# Mutating a minibinder against an Imm5 family immunity protein

The target was an Imm5 family immunity protein from Actinomyces, or possibly one domain of it.

Target sequence: LDPDDDEVSYQHRIRLKIACVRHVLPVWYRGFPGDQRVEEMIALTQDLMDRRITDIDQAQEYAESLLVDVIDNVNASATEVEPGVLKTDATKEASSFVADAASMMTISACYRDPDYDTAEESDDITDDDELLPDSLDESYSCASAAAGALNWMPVEQTDVPARRAFWTWYLDEAIPTTLTT

Starting minibinder: MITFDELREYLIYQMEVISRLRAASEDGTVSAENKEALVELIRALIKEMGDLIREFREQKKRR

Structure prediction before any mutation:
């Protein structure tokens, strides 16, 4: 394969992941107002893309720590409003899916191998510009953040219009934009 | 030893379970006794998640 084509594919893959995480930043700030950790992770991802940071072991450690720290923060926010009554925070719960997507985004950026996110791409794909399976994993977490619920929640407990709007934006705007640059 | 991928899948799944239990506990048709049981289950899951996160952090320090 042409190394320049591999770099273009890498850049497209990571730019799409950044776009997804940025799209759901309002969900993050709703749960963690003023908290810059997700934007710092985006900046780290851009530094990896531009080869300004080469210590991928440390970058992976930062990305892994983001998810576990946020989950820890969400669980610590559960408050006992009365003896034996525990209140959790749905807005912080939704923010954990943004942290998940950001963590996976940065880990993916550490590996420039065009096959990192796929196992069967060459057998079923006729164009290097097609989406990798792993990019759908980040988009899945972002869609869950937008809907306020995971895919497995009952329909009445999920914001179906918001989930549909996310996927419409993803297919109609995010993918075409990252492929033309 | 737990890998990050295994921990991530568990944590995200448990956030879904907690969200379901919270929604069930807020349902007006559920008895006070059952609401109390759901809250205790949420508390137990939060503790289990915290224990695994602590174990993962300790593993990273020793590596």
């Amino acid at each position: 394969l042409d190394p320049d084509d591999d770099e273009v594919s890498y850049q497209h893959r990571i730019r799409l992941k950044i776009a997804c995480v940025r799209h759901v930043l309002p969900v993050w700030y709703r749960g963690f107002p003023g908290d810059q950790r997700v934007e710092e992770m985006i900046a780290l991802t851009q530094d990896l893309m531009d080869r300004r940071i080469t210590d991928i072991d440390q970058a992976q450690e930062y990305a892994e720590s983001l998810l576990v720290d946020v989950i820890d923060n969400v669980n610590a926010s559960a408050t006992e409003v009365e003896p034996g009554v525990l209140k959790t925070d749905a807005t912080k719960e939704a923010s954990s899916f943004v942290a998940d997507a950001a963590s996976m985004m940065t880990i993916s950026a550490c590996y420039r191998d065009p096959d990192y996110d796929t196992a069967e791409e060459s057998d079923d794909i006729t164009d290097d510009d097609e989406l990798l399976p792993d990019s759908l994993d980040e988009s899945y977490s972002c869609a869950s953040a937008a809907a306020g619920a995971l895919n497995w929640m009952p329909v009445e407990q999920t914001d179906v219009p918001a989930r549909r709007a996310f996927w419409t934006w993803y297919l109609d705007e995010a993918i075409p934009t990252t492929l033309t640059t | 030893m737990i890998t990050f991928d295994e921990l991530r899948e568990y944590l995200i799944y448990q956030m879904e379970v907690i969200s379901r239990l919270r929604a069930a506990s807020e349902d007006g048709t559920v008895s006070a006794e059952n609401k109390e049981a759901l809250v205790e289950l949420i508390r137990a899951l939060i503790k289990e998640m915290g224990d695994l996160i602590r174990e993962f952090r300790e593993q990273k320090k020793r590596r």

Nothing here was measured: all structures and binding effects were computational predictions.

## 1. p.Ile46Tyr

Each variant was compared with its parent, the best design so far, initially the starting minibinder. Here the mutation was p.Ile46Tyr, in the binder's second helix, where isoleucine had rested against target Asn75.

This mutation was predicted to weaken affinity, and the parent was kept. Tyrosine reached target Val74, Asn75, Ala78 and Thr88, hydrogen bonding to Glu93 and through a backbone contact with Asn75. Binder Lys60 also gained a salt bridge to target Glu61. These added contacts did not explain the decline.

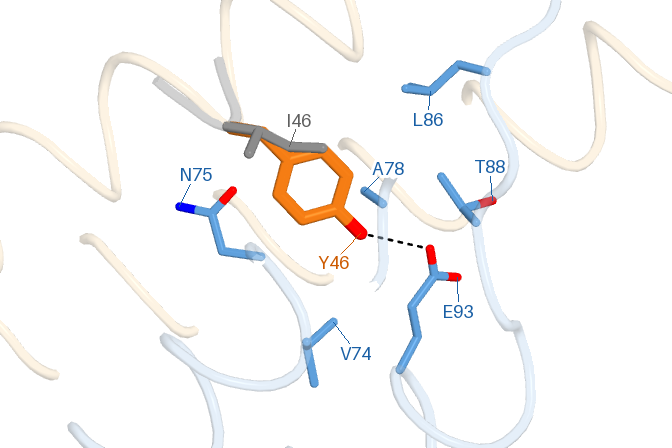
The p.Ile46Tyr site with target Val74, Asn75, Ala78, Thr88 and Glu93; close-ups show the old side chain gray, the new one orange and target residues blue. The close-ups each come from a single predicted structure, whose polar contacts are dashed; the discussion ignores those that don't recur across predictions.

## 2. p.Phe4Leu

Consider p.Phe4Leu, near the start of the first helix, where phenylalanine had packed against target Glu64, Leu67 and Ile107.

Relative to the parent, predicted affinity was sharply lowered, and the model could not place the variant reliably. Leucine is also hydrophobic, so the broad aromatic ring probably filled this patch in a way the smaller side chain could not.

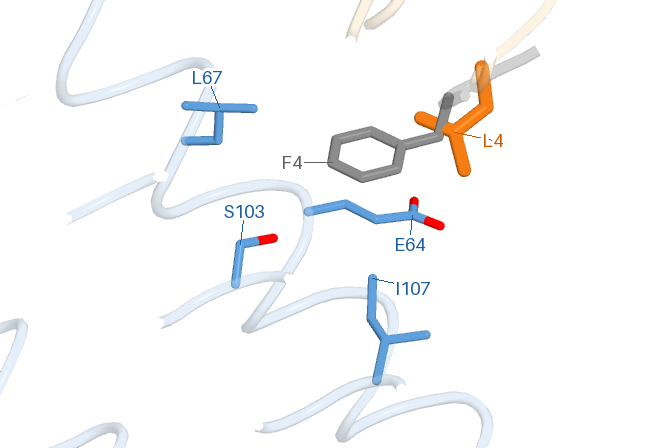
The p.Phe4Leu variant overlaid on the parent's pose, with target Glu64, Leu67 and Ile107.

## 3. p.Leu7Met, p.Ile12Met, p.Glu16Trp and p.Ile53Met

In the first helix, Leu7 had grazed target Val68, Ile12 had met Phe97 and Asp100, and Glu16 had lain against Leu150 and Trp152. In the second, Ile53 had covered target Val68, Ile71 and Asp72.

The variant's affinity was estimated to be lower than the parent's, so it was dropped. Met7 packed against target Val68, while Met12 and Met53 kept their predecessors' partners. Trp16 touched target Leu150 and Met153, and binder Tyr13 reached target Leu132. Bulk at position 16 or the flexible methionines may have been costly, but their effects could not be separated.

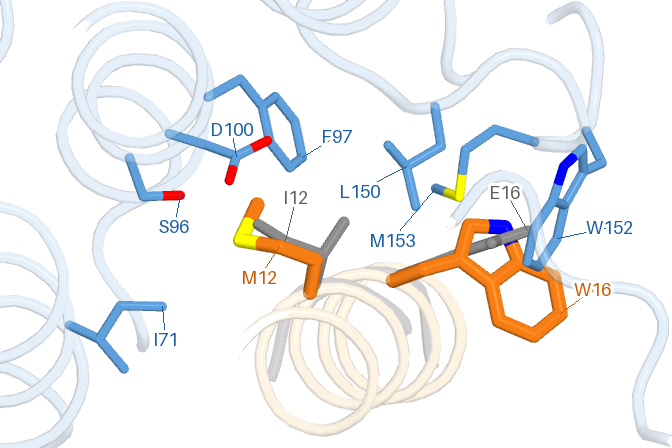
The p.Glu16Trp and p.Ile12Met sites with target Phe97, Asp100, Leu150, Trp152 and Met153.

## 4. p.Ile12Leu

The mutation p.Ile12Leu shifted the branch point of a side chain that had leaned on target Phe97 and Asp100.

The prediction was essentially no change in binding, and the parent stayed. Leucine only brushed target Ile71, Asp100 and Leu150. Binder Met15 gained target Ser96, while binder Arg20 and Val39 lost packing against target Trp152 and Val85, respectively. Isoleucine's particular fit was apparently dispensable.

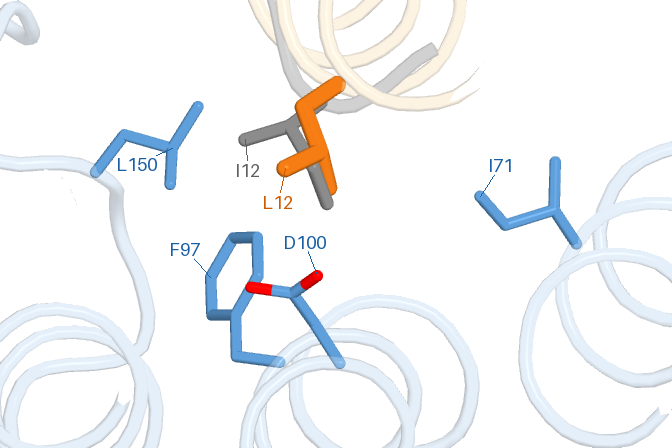
The p.Ile12Leu site with target Ile71, Phe97, Asp100 and Leu150.

## 5. p.Arg8Tyr, p.Arg20Tyr, p.Arg43Met and p.Phe56Val

Binder Arg8 had lain along target Leu67 and Met104 and formed a salt bridge with Asp100. Arg20 had packed against target Trp152 and Met153, hydrogen bonding to the Trp152 backbone. In the second helix, Arg43 had paired with target Glu80, and Phe56 had skimmed Glu64 and Val68.

Together these mutations were predicted to weaken affinity greatly, leaving no dependable bound structure. Removing positive charges from a binder facing an acidic target was a plausible cause, though no mutation was isolated.

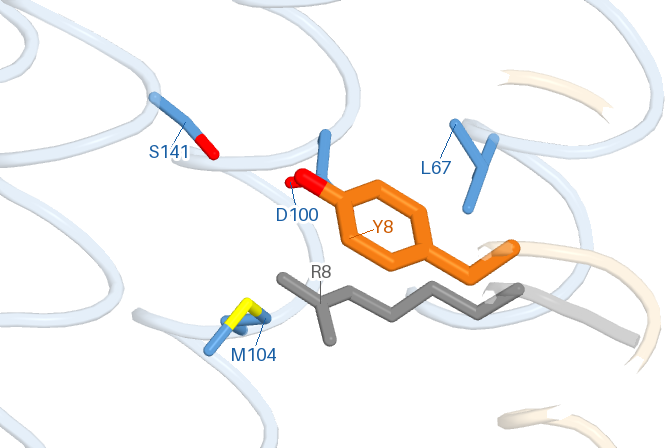
The p.Arg8Tyr site overlaid on the parent's pose, with target Leu67, Asp100 and Met104.

## 6. p.Arg57Tyr

Take p.Arg57Tyr, late in the second helix, where arginine had formed salt bridges with target Asp69 and Asp72.

Computed affinity fell far below the parent's, and the binder's position became uncertain. Tyrosine can donate a hydrogen bond but carries no positive charge, so the neighboring aspartates had probably lost an important counterion.

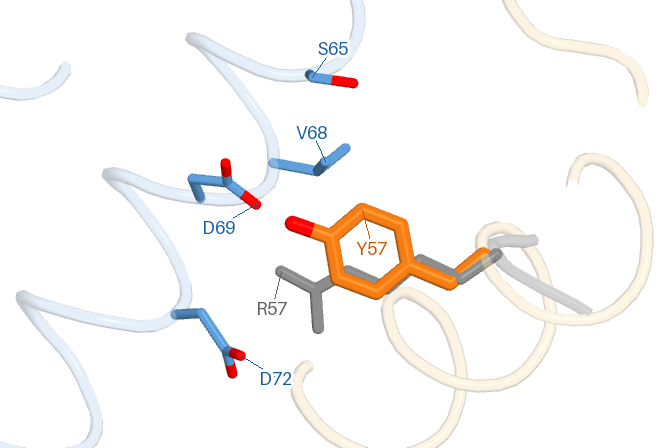
The p.Arg57Tyr variant overlaid on the parent's pose, with target Asp69 and Asp72.

## 7. p.Glu16Gly

The mutation p.Glu16Gly removed a first-helix side chain that had pressed against target Leu150 and Trp152.

The variant's affinity was estimated to be much higher than the parent's, and it became the new parent. Glycine made only glancing contact with the target loop carrying Leu150, Trp152 and Met153, while binder Arg20 gained target Pro154.

Glycine usually destabilizes helices, but here it may have relieved crowding or spared a carboxylate an unfavorable hydrophobic setting. Crowding also fitted the earlier variant containing Trp16.

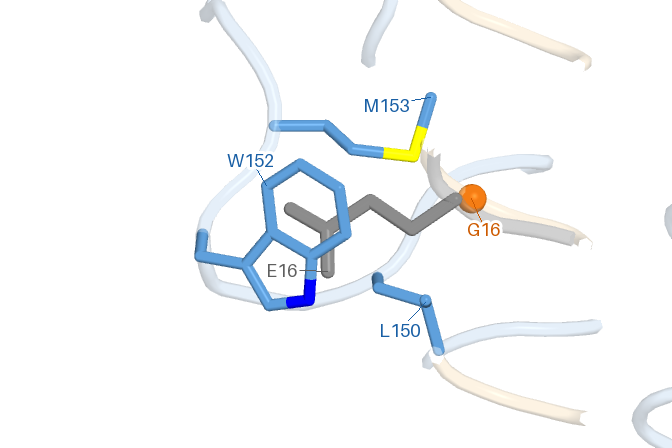
The p.Glu16Gly site with target Leu150, Trp152 and Met153.

## 8. p.Ile12Leu, p.Tyr13Asn, p.Ser19Asp and p.Arg22Asp

These mutations all lay in the first helix. In the new parent, Ile12 had touched target Phe97, Asp100 and Leu150, and Tyr13 had met Trp152. Ser19 had brushed target Glu93, Met153 and Gln157, while Arg22 had contacted Thr88 and paired with Glu93.

The model called for a large reduction in binding and offered no trustworthy arrangement. The new aspartates may have repelled target Glu93, although the other mutations could have contributed.

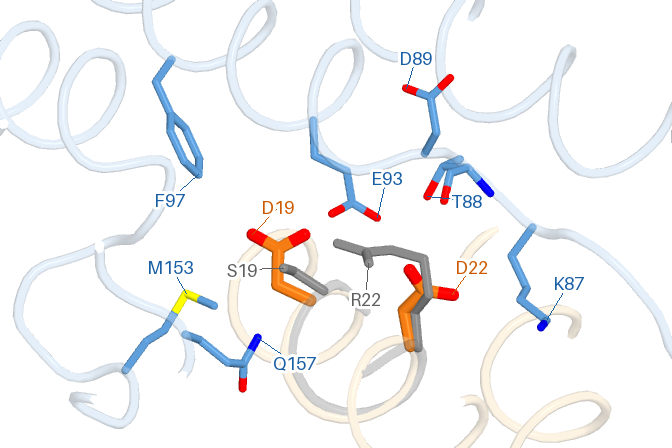
The p.Arg22Asp and p.Ser19Asp sites overlaid on the parent's pose, with target Thr88, Glu93, Met153 and Gln157.

## 9. p.Leu7Ala, p.Ile18Met, p.Arg20Lys and p.Ala23Asp

Along the first helix, Leu7 had lightly touched target Val68, Ile18 had skimmed Asn75, Thr88 and Glu93, and Ala23 had grazed Gln157. Binder Arg20 had rested on target Pro154.

This combination was predicted to weaken affinity severely, with no reliable placement. The modest original contacts did not explain so large a loss. Leu7 and Ile18 may have supported the binder's own fold, or the acidic target may have disfavored Asp23.

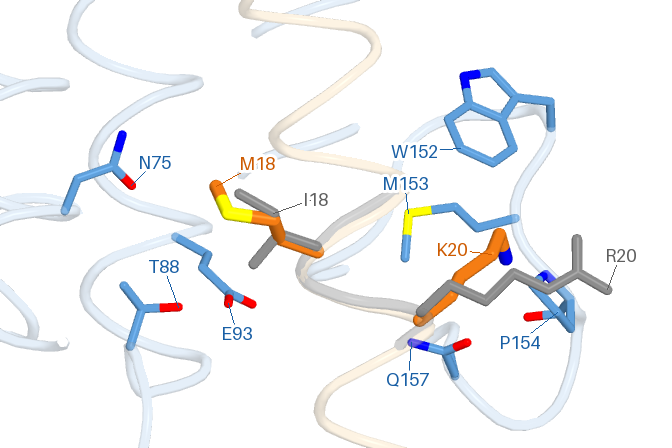
The p.Arg20Lys and p.Ile18Met sites overlaid on the parent's pose, with target Asn75, Thr88, Glu93 and Pro154.

## 10. p.Ile46Leu

Consider p.Ile46Leu, which exchanged the isoleucine beside target Asn75 for its isomer.

Modelled affinity was lowered relative to the parent, which was retained. Leucine still touched target Asn75, but binder Ile12 lost target Phe97. Since tyrosine had also fared worse, isoleucine's beta-branched shape may have helped seat the helices.

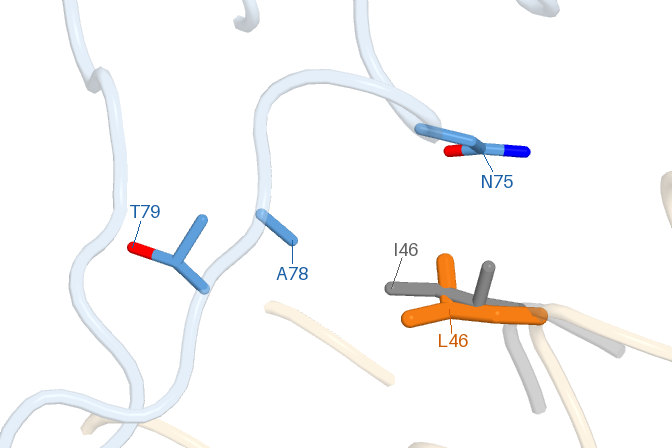
The p.Ile46Leu site with target Asn75, Ala78 and Thr79.

## 11. p.Glu9Ala, p.Ile12Leu, p.Ser19Ala and p.Arg20Asn

In the first helix, Glu9 had lacked a consistent target partner, and Ile12 had met target Phe97, Asp100 and Leu150. Ser19 had grazed target Glu93, Met153 and Gln157, and Arg20 had leaned on Pro154.

The variant's affinity was estimated to exceed the parent's, and all four mutations were carried forward alongside Gly16. Ala9 packed against target Pro133 and Asp134. Leu12 met target Pro133 and Leu150 and made a backbone hydrogen bond with Trp152. Ala19 touched target Met153 and Pro154, while Asn20 touched Pro154 and hydrogen bonded to the Trp152 backbone.

Binder Arg8 gained hydrogen bonds to the backbone of target Pro133 and Leu136, and binder Ala23 reached target Pro154. Binder Tyr13 lost its packing on target Trp152, and binder Met15 lost target Val74 and Glu93.

Smaller side chains and one fewer negative charge plausibly let the helix settle against these target segments. No single mutation could be credited, and Leu12 alone had been neutral in an earlier parent.

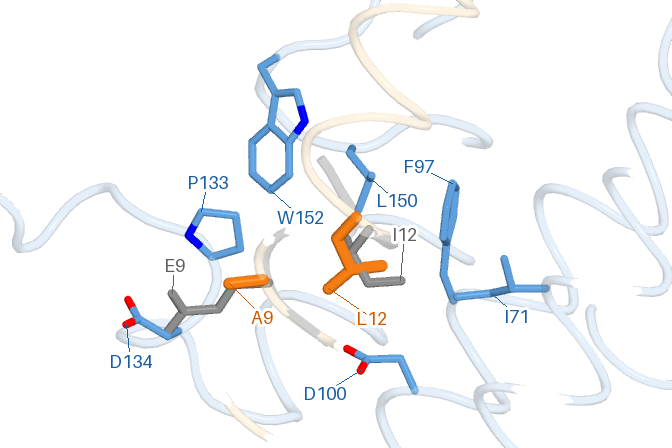
The p.Ile12Leu and p.Glu9Ala sites with target Phe97, Asp100, Pro133, Asp134, Leu150 and Trp152.

## 12. p.Arg8Asn, p.Arg43Phe, p.Ile53Tyr and p.Phe56Arg

Binder Arg8 had by now linked target Leu67, Asp100 and Met104 with the Pro133 and Leu136 backbone. In the second helix, Arg43 had paired with target Glu80, Ile53 had covered Val68 and Asp72, and Phe56 had met Glu64.

The forecast was greatly reduced binding, without a convincing bound structure. Lost salt bridges were a likely contributor, as asparagine and phenylalanine are uncharged, but the other mutations clouded the attribution.

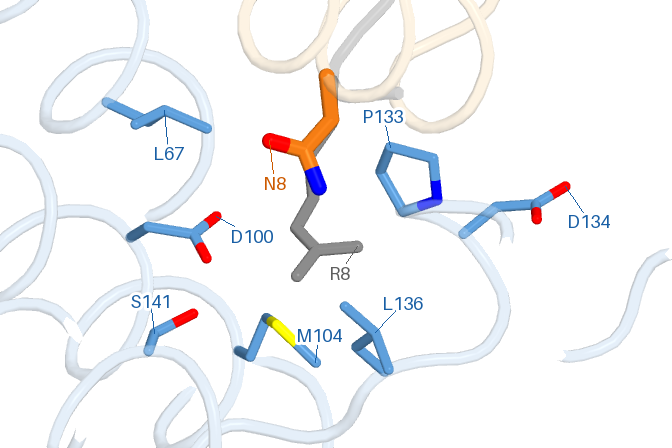
The p.Arg8Asn site overlaid on the parent's pose, with target Leu67, Asp100, Met104, Pro133 and Leu136.

## 13. p.Asp5Glu, p.Leu11Arg, p.Leu12Met and p.Glu36Gln

In the first helix, Asp5 had brushed target Asp134, Leu11 had packed against Ile71, and Leu12 had engaged Pro133, Leu150 and Trp152. In the second, Glu36 had skimmed target Pro83 and Gly84.

These mutations were predicted to weaken affinity and were discarded. Glu5 found no lasting partner, and Gln36 grazed target Glu80 and Gly84. Arg11 kept target Ile71 and hydrogen bonded to Ser96, while Met12 packed against Asp100, Leu150 and Trp152, retaining the backbone hydrogen bond.

Binder Leu7 gained target Val68, and binder Met15 traded target Ile71 for Glu93 and Phe97. Binder Arg8 and Ala9 lost target Leu136 and Pro133, respectively. Placing a charge beside hydrophobic Ile71 may have contributed to the decline.

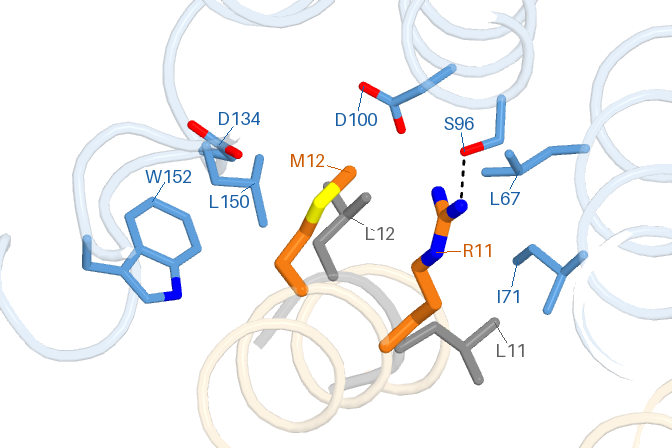
The p.Leu12Met and p.Leu11Arg sites with target Ile71, Ser96, Asp100, Leu150 and Trp152.

## 14. p.Arg8Phe

Take p.Arg8Phe alone. Arginine had packed against target Leu67 and Met104, paired with Asp100 and hydrogen bonded to the Pro133 and Leu136 backbone.

Predicted affinity dropped steeply from the parent's, and no placement was credible. A phenyl ring offers hydrophobic surface but neither charge nor hydrogen bond donors. The site apparently needed arginine's long stem and charged tip, consistent with the variants containing Tyr8 and Asn8.

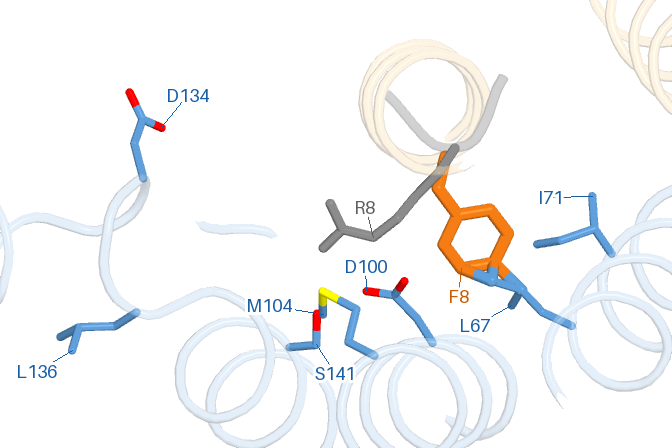
The p.Arg8Phe variant overlaid on the parent's pose, with target Leu67, Asp100, Met104 and Leu136.

## 15. p.Tyr13Ile

The mutation p.Tyr13Ile replaced a first-helix ring that had only grazed target Pro133 and Trp152.

The variant's affinity was estimated to be close to the parent's, so tyrosine stayed. Isoleucine packed against target Pro133, while binder Ala9 lost target Pro133 and Asp134, and binder Arg8 lost its hydrogen bond to target Leu136. These changes may have offset one another, or simply mattered little.

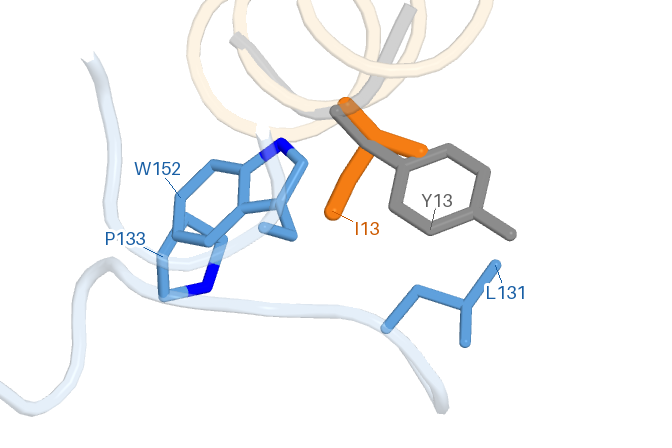
The p.Tyr13Ile site with target Leu131, Pro133 and Trp152.

## 16. p.Arg22Lys

The mutation p.Arg22Lys kept the charge at a first-helix position that had hydrogen bonded to target Thr88 and formed a salt bridge with Glu93.

The computed effect on binding was negligible, and the parent remained. Lysine kept the bond to target Thr88 but not the salt bridge. Binder Arg8 and Ala9 again lost target Leu136 and Pro133, respectively. A positive hydrogen bond donor seemed sufficient here.

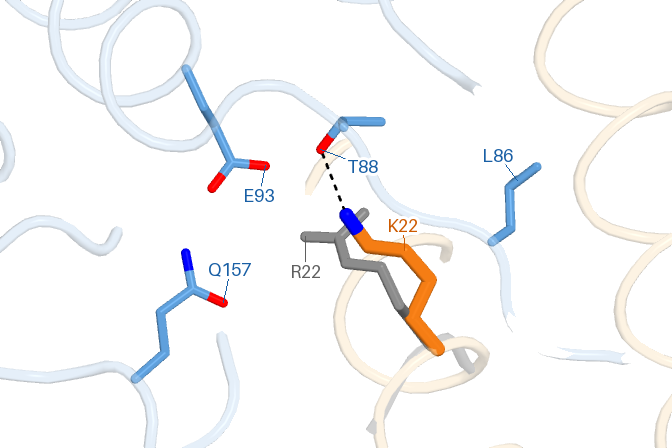
The p.Arg22Lys site with target Thr88 and Glu93.

## 17. p.Phe4His, p.Arg8Phe, p.Ala23Leu and p.Lys35Glu

Binder Phe4 had covered target Glu64, Leu67 and Ile107, and Arg8 had held its network around target Asp100. Ala23 had touched target Pro154, and Lys35, in the second helix, had met target Gly84.

This set was predicted to weaken affinity drastically, leaving the bound arrangement unresolved. Since p.Arg8Phe alone had done likewise, it could account for the result, and the other mutations could not be judged.

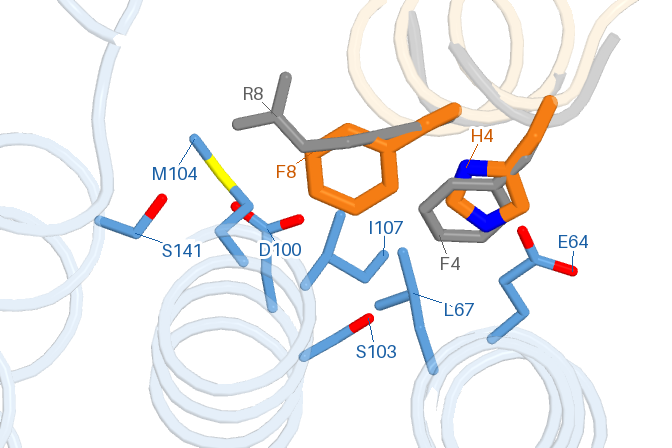
The p.Arg8Phe and p.Phe4His sites overlaid on the parent's pose, with target Glu64, Leu67, Asp100, Met104 and Ile107.

## The final design and what the predictions favored

The best design was variant 11, carrying p.Glu9Ala, p.Ile12Leu, p.Glu16Gly, p.Ser19Ala and p.Arg20Asn. Its interface was modelled confidently, and its predicted binding was far better than that of the starting minibinder.

Final sequence: MITFDELRAYLLYQMGVIANLRAASEDGTVSAENKEALVELIRALIKEMGDLIREFREQKKRR

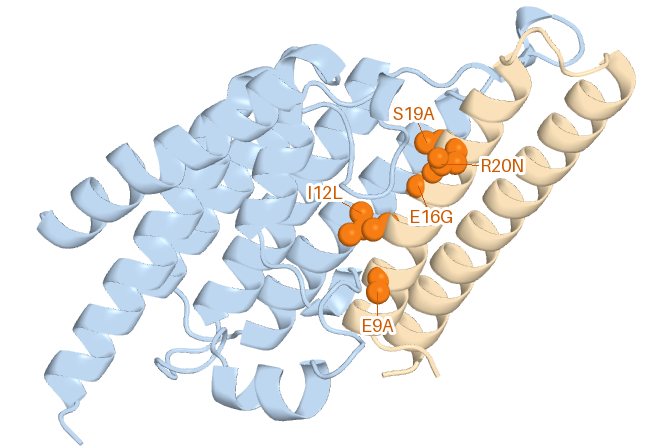
The whole final complex, with the target pale blue, the binder pale orange and side chains differing from the start as orange spheres.

The predictions favored an aromatic ring at binder position 4 against target Leu67 and Ile107, arginine at 8 against target Asp100, and arginine at 57 against target Asp69 and Asp72. Isoleucine was preferred at 46, beside target Asn75, and either arginine or lysine served at 22. Binder Leu11, Met15 and Ile53 supplied hydrophobic packing around target Val68 and Ile71, and binder Arg43 and Lys60 paired with target Glu80 and Glu64, though none was tested alone.

Facing the target's Leu150 to Pro154 loop and Pro133, the predictions favored room: glycine at binder position 16 most clearly, then Ala9, Leu12, Ala19 and Asn20 as a group. They argued against shrinking binder Phe4, removing the charge of Arg8 or Arg57, or assuming that more contacts meant a better design. More tentatively, they discouraged bulk at 16, charge at 11 and new acidic side chains near target Glu93.